Side-chain substitutions in a minibinder against a YtxH domain-containing protein

A long helical surface offers a binder no deep pocket, so the interface has to be assembled from small contacts with interspersed nonpolar, polar and charged side chains. The site examined here, on the YtxH domain-containing protein of Levilactobacillus brevis, posed this problem to a 92-residue minibinder. All structures were modeled, and every effect on binding is a computed estimate that has not been tested by experiment.

Target sequence: MGIGRFIMGTTLAAGAGLAAYLVATQQDPRTWGQRVKHQVRETSNQITAIRQSADRVSASTQQLTTAITAAEPVLADIQGAVDKFTFKIAPRVANIEEIVAKWDQN

Starting binder: SEIDFLKRTIKTLEAKAYIIGVPGLNIINGALDILEIQLALAKGDKAEEADIRKKMAIFKNIRKTMYKTNSDLKALIKNIEKLIKFLEALNN

The predicted pose of the binder on its target:
């Protein structure tokens, strides 16, 4: 089959060119191939880790939003309690400040 | 470039982690401190104590979820930093 010999011959010629390039640059072709394989695998692992951690951020952010929504009526209650306390104490604070100012004149 | 995009993404995620981990937690801890005072003032009124503890549980769940979200953000940032370092090494 002519196409099979052509493919084999082209593959061998490309491989010889790569091998010559690696020898000329002081690189071992076997070691270089294993490095490329490792780099591809490491990149794929890193992308998978990024995707998985992004999914976790999305899930925990949704859980946080739900938890904050549940707190909204309680926050309104707390704000109301603080406002009532502040309103009730304001005239007493003013009186205390005036008393302290008189003492400081001493 | 892809490295520049990833670096900008890290800056955005770091800002979100800061907001949750500092001003966000301060607000939640402040709400819990107020509820602890209300709980102490409600001593002896079991119905009011139960209501306040229910409100405290809501804010404790927010705090727990804030810690988890912040931890997940930090893990994502670390994974992106590893990819950036790998890509920078390829450019050398």
């Amino acid at each position: 089959m002519g196409i099979g010999r052509f493919i084999m011959g082209t593959t061998l010629a490309a491989g010889a060119g790569l091998a010559a390039y690696l020898v000329a640059t002081q690189q071992d072709p076997r070691t270089w191939g294993q490095r490329v394989k490792h780099q591809v695998r490491e990149t794929s692992n890193q992308i998978t880790a990024i995707r998985q951690s992004a999914d976790r951020v999305s899930a925990s952010t949704q859980q946080l939003t739900t938890a904050i929504t549940a707190a909204e009526p309680v926050l309104a209650d707390i704000q109301g309690a603080v406002d009532k306390f502040t309103f009730k104490i304001a005239p007493r604070v003013a009186n205390i400040e005036e008393i302290v100012a008189k003492w400081d004149q001493n | 470039s892809e490295i520049d995009f990833l670096k900008r993404t890290i800056k955005t995620l770091e800002a979100k982690a800061y907001i949750i981990g500092v001003p966000g937690l301060n607000i939640i801890n402040g709400a819990l401190d107020i509820l602890e005072i209300q709980l102490a003032l409600a001593k002896g009124d079991k119905a009011e104590e139960a209501d306040i503890r229910k409100k405290m549980a809501i804010f404790k769940n927010i705090r727990k979820t804030m810690y988890k979200t912040n931890s997940d953000l930090k893990a994502l940032i670390k994974n992106i930093e590893k990819l950036i370092k790998f890509l920078e090494a390829l450019n050398n």

The binder met the target mainly through its second helix, which ran along the stretch from target Gln39 to Ile78. Each variant was compared with the baseline, meaning the best design up to that point.

M66Y left the ranking essentially unchanged. Binder Met66, in the second helix, had rested against target Leu64, whereas the tyrosine only grazed it. Binder Thr69 gained packing against target Ser60 and binder Ile58 lost target Ala70, with no evident net effect.

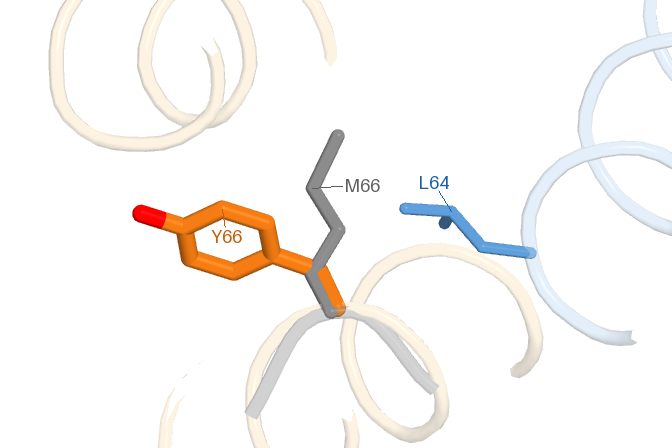
M66Y beside target Leu64, with the old side chain in gray, the new one in orange and the target in blue. In every panel, a dashed line is a polar contact in that particular model; a bond that most other predictions lack is treated as absent in the text.

F59Y also came out level with the baseline. Binder Phe59 lay on a nonpolar patch formed by target Ala71, Val74, Leu75 and Ile78. Tyrosine kept these contacts except Leu75, so its hydroxyl appeared tolerated but unhelpful.

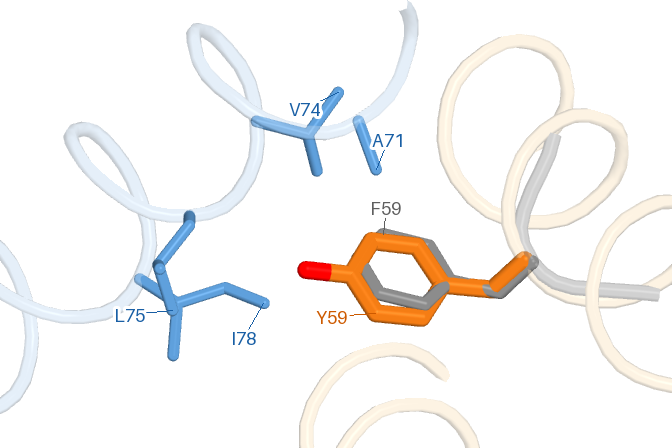
F59Y with target Ala71, Val74, Leu75 and Ile78.

K55I was predicted to bind more weakly. Binder Lys55 had leaned on target Val74 and formed a salt bridge with target Asp77. Isoleucine cannot pair with a carboxylate, which may explain the loss, although the variant could not be placed reliably on the target.

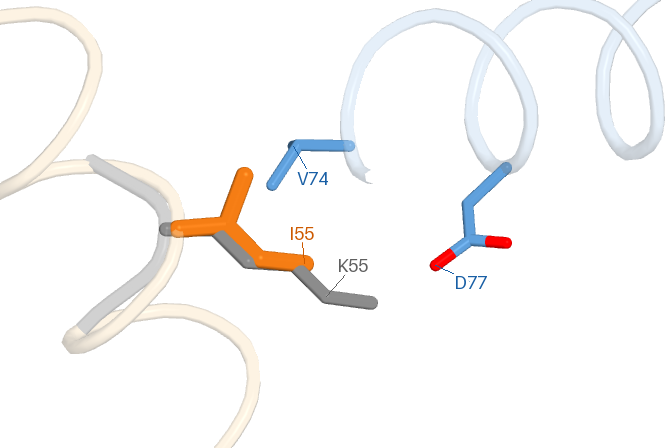
K55I superimposed on the baseline pose, near target Val74 and Asp77.

K55L ranked lower as well, and its binding geometry was uncertain. Leucine branches farther from the backbone than isoleucine, so the shared result pointed to the missing charge more than to a particular shape.

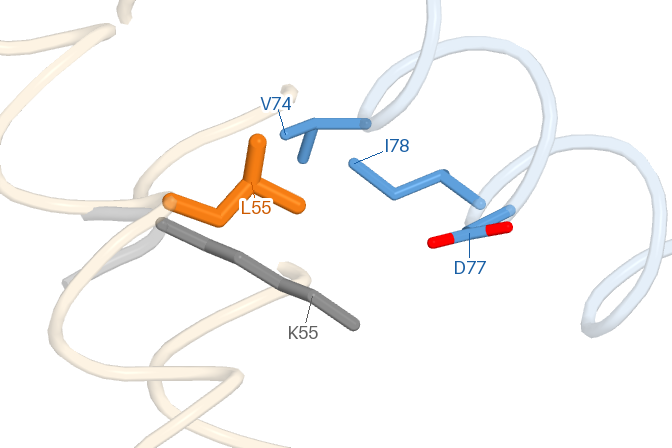
K55L laid onto the baseline pose, with target Val74, Asp77 and Ile78.

F59W was inferior by the score. No dependable arrangement of the complex emerged, but the indole may have been too bulky for the target patch between Ala71 and Ile78 that had accommodated phenylalanine and tyrosine.

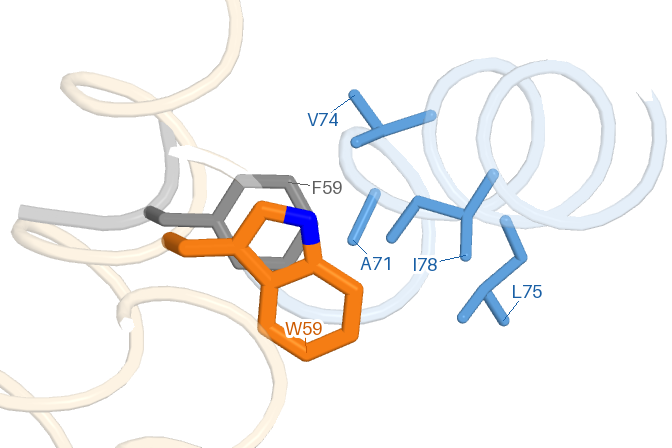
F59W among target Ala71, Val74, Leu75 and Ile78.

I58Y made no appreciable difference to the prediction. Binder Ile58 had covered target Ala70 and Ala71. The tyrosine kept both and reached target Val74, while binder Ile34 in the first helix picked up target Val82, yet the wider contact brought no advantage.

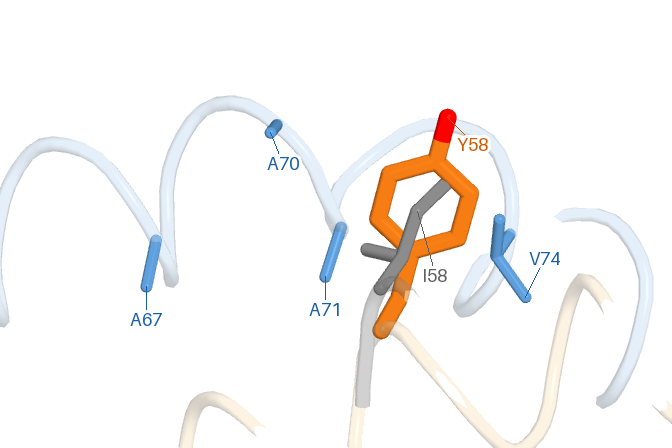
I58Y with target Ala67, Ala70, Ala71 and Val74.

K55R ranked alongside the baseline. Arginine preserved the contact with target Val74 and the salt bridge to Asp77, although binder Phe59 lost touch with target Ile78. Either long, positively charged side chain seemed to serve.

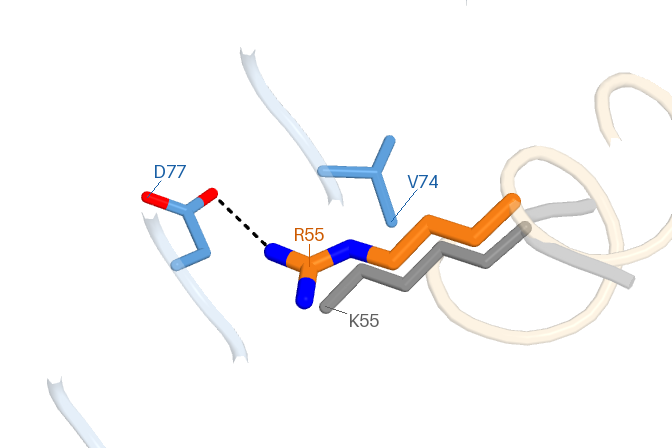
K55R next to target Val74 and Asp77.

K55Q came out behind in the prediction, without a well-defined binding mode. Glutamine is polar but neutral, which suggested that polarity alone could not replace a positive charge opposite target Asp77.

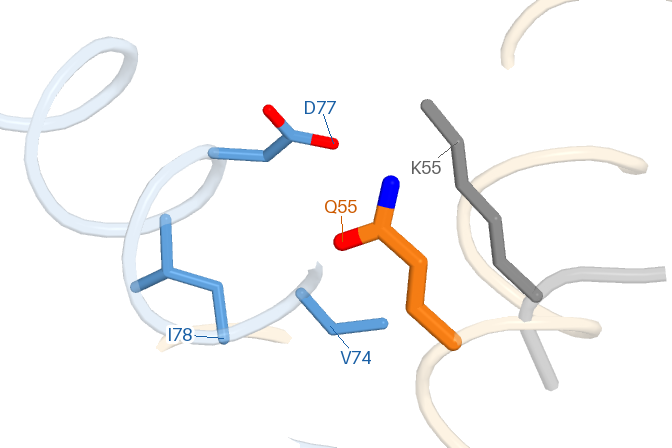
K55Q with target Val74, Asp77 and Ile78.

T69D was predicted to weaken binding. Binder Thr69 had made a hydrogen bond to the backbone of target Ser60, and the variant's contacts could not be assigned with confidence. Aspartate lacks the hydroxyl donor and would bring a charge near nonpolar target residues, and either could have been costly.

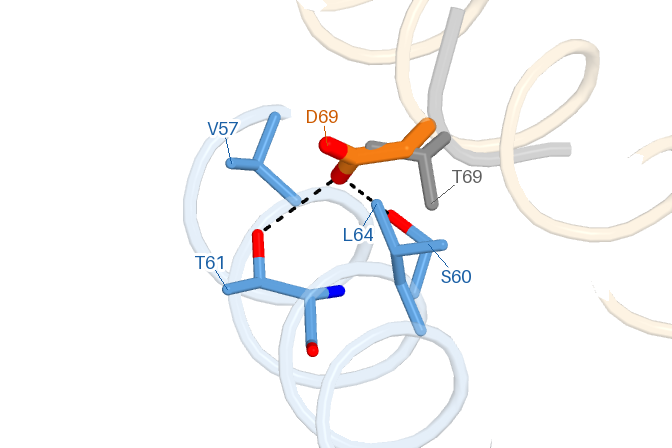
T69D with target Val57, Ser60, Thr61 and Leu64.

I62V was predicted to bind far more tightly and replaced the starting design as the baseline. Like isoleucine, valine sat against target Ala67 and Ile68, but binder Ile20, in the first helix, and binder Thr69 now also met target Leu64. Removing a methylene group may have let the helices settle closer together around that leucine.

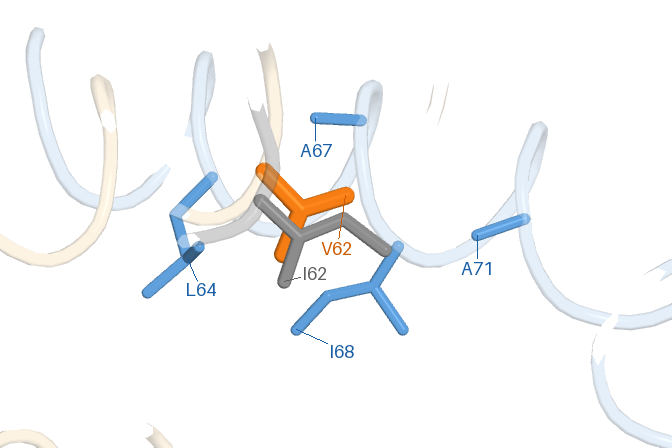
I62V with target Leu64, Ala67, Ile68 and Ala71.

E2F, made on the I62V baseline, had no clear effect on rank. Neither glutamate nor phenylalanine held a persistent target contact from this position at the start of the binder's first helix.

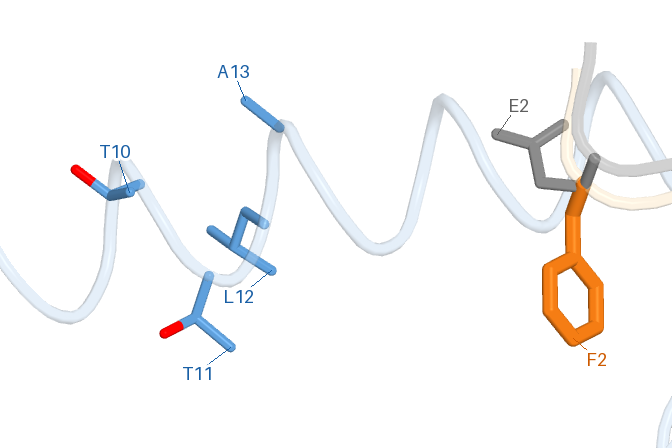
E2F with target Thr10, Thr11, Leu12 and Ala13.

I58A ranked far lower, and the model gave no trustworthy placement for it. Binder Ile58 had faced target Ala70 and Ala71, whose methyl groups fill little space. Since tyrosine had been tolerated earlier, alanine was probably too small to close the gap.

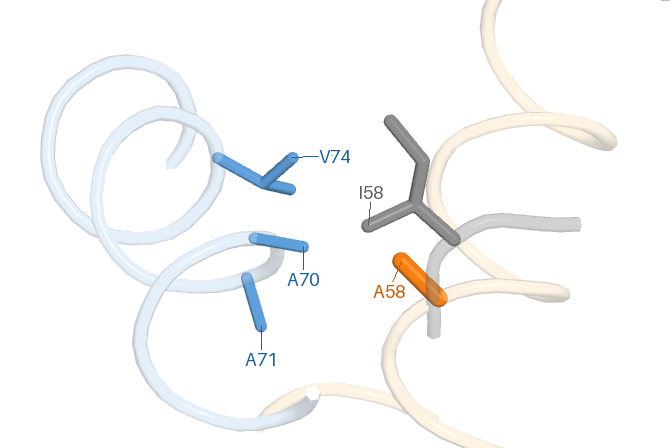
I58A opposite target Ala70, Ala71 and Val74.

M66E fell far behind in the prediction. Glutamate made only marginal contact with target Leu64, and binder Ile20 lost that residue. New packing of binder Thr69, Leu83 and Leu90 against target Ser60, Gln46 and Gln39, respectively, did not compensate. Tyrosine had also loosened the contact without penalty, so the likelier cause was a carboxylate at this hydrophobic part of the interface.

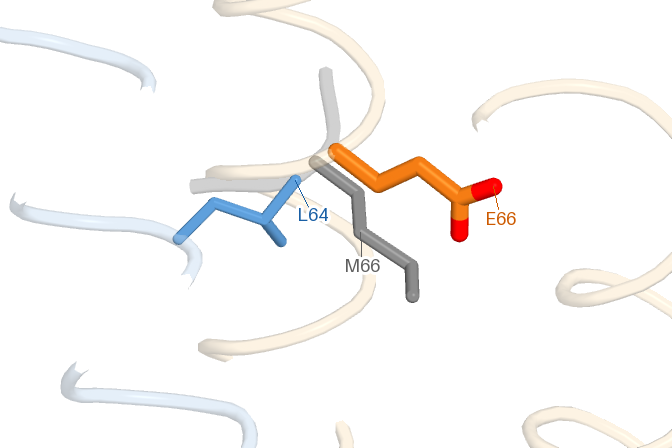
M66E beside target Leu64.

T65H was neither superior nor inferior by the score. Histidine lay against target Gln63 and Leu64 as threonine had, while binder Ile58 lost target Ala70. The position apparently had room for a larger polar group.

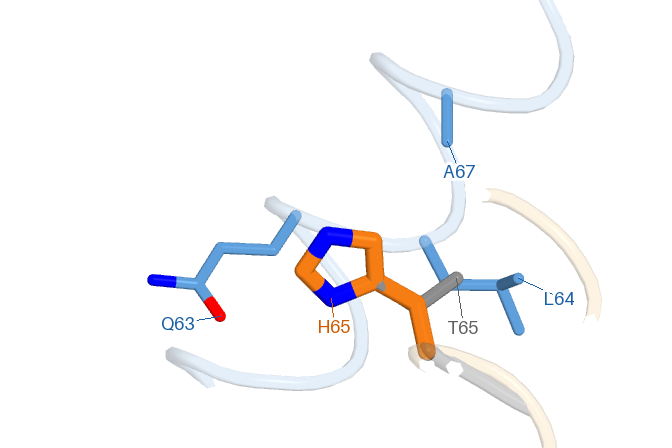
T65H with target Gln63, Leu64 and Ala67.

A75E left the prediction about where it was. Binder Ala75 had only brushed target Ser53, and glutamate came just within reach of Ser53 and Arg56. No salt bridge to the arginine appeared, consistent with a peripheral position.

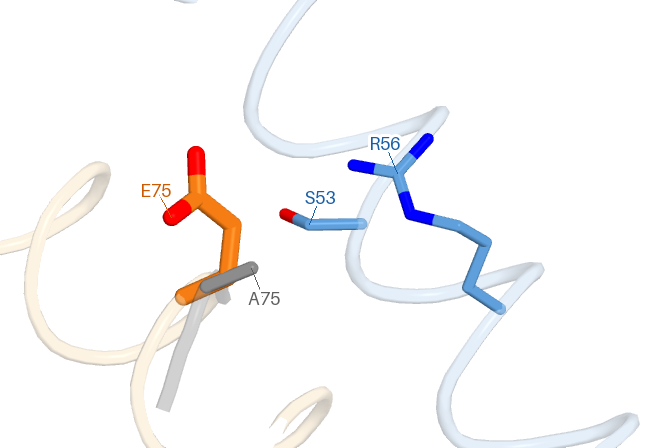
A75E near target Ser53 and Arg56.

F59L ranked higher and was carried forward with I62V. Leucine retained target Val74 and Leu75 but gave up Ala71 and Ile78, and binder Ile58 exchanged target Ala70 for Val74. Together with the tyrosine and tryptophan results, this suggested that a compact aliphatic group fitted the patch better than a ring, even though it covered less of it.

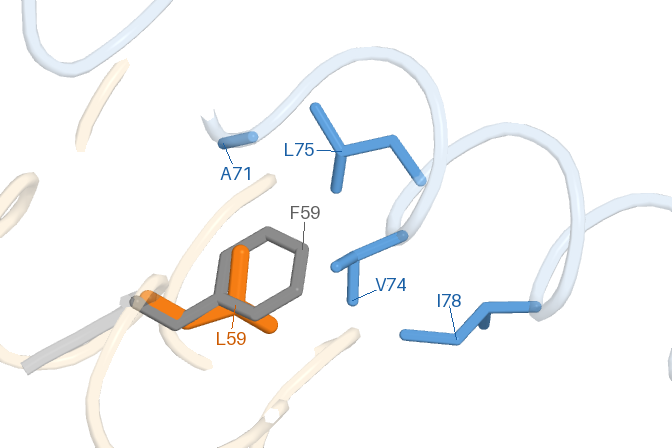
F59L with target Ala71, Val74, Leu75 and Ile78.

L83R came out ahead in the prediction and joined the baseline. Binder Leu83, toward the end of the second helix, had touched only target Ile50. Arginine kept that contact and extended along target Thr43 and Gln46, forming hydrogen bonds to both. Its hydrocarbon stem and polar tip plausibly suited this boundary between nonpolar and polar surface.

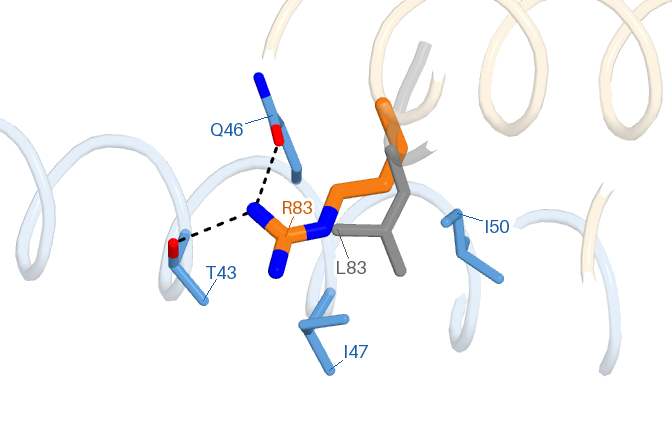
L83R with target Thr43, Gln46, Ile47 and Ile50.

K55L, repeated on the F59L/I62V/L83R baseline, was predicted to bind far more weakly. It again removed the charged partner of target Asp77 and left the binder's position unresolved. The gains elsewhere had apparently not made the salt bridge dispensable.

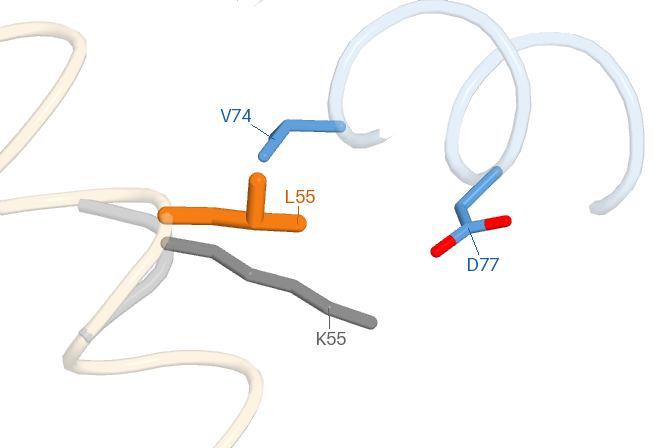
K55L overlaid on the baseline pose, beside target Val74 and Asp77.

The best design overall was F59L/I62V/L83R, which ranked far higher than the starting binder and had a confidently predicted interface.

Final binder: SEIDFLKRTIKTLEAKAYIIGVPGLNIINGALDILEIQLALAKGDKAEEADIRKKMAILKNVRKTMYKTNSDLKALIKNIEKRIKFLEALNN

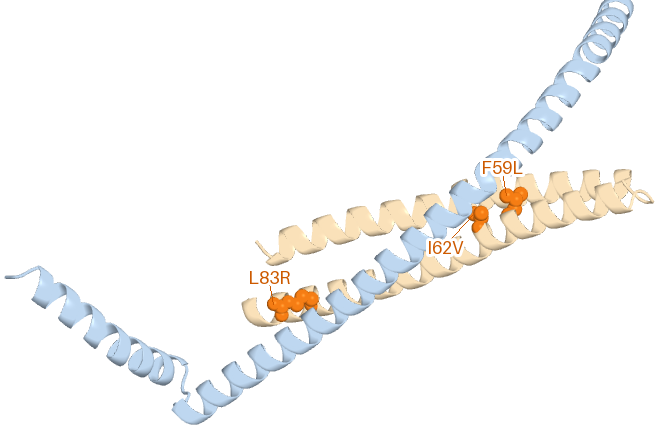
The final complex, with the target in pale blue, the binder in pale orange and the F59L/I62V/L83R side chains as orange spheres.

Overall, the predictions favored a closely fitted nonpolar core flanked by long, positively charged side chains. At one end, binder position 55 needed lysine or arginine opposite target Asp77. Toward the other, arginine at binder position 83 combined contact with target Ile50 and hydrogen bonds to Thr43 and Gln46. Between them, the preferred binder residues were valine at 62 against target Ala67 and Ile68, leucine at 59 against target Val74 and Leu75, a side chain as substantial as isoleucine at 58, and an uncharged one at 66 beside target Leu64. Binder Thr69 supplied a hydrogen bond to the target backbone. Binder Asp72, Leu73, Leu76, Asn79 and Ile80 continued the interface along target Ala49 to Ser60, but their preferences were not examined.

The predictions disfavored neutral residues at binder position 55, alanine at 58, tryptophan at 59 and acidic residues at 66 or 69. Larger side chains at 58, 65 and 66 brought no benefit, whereas modest trimming at 59 and 62 did, so the modeled site appeared to reward fit more than bulk.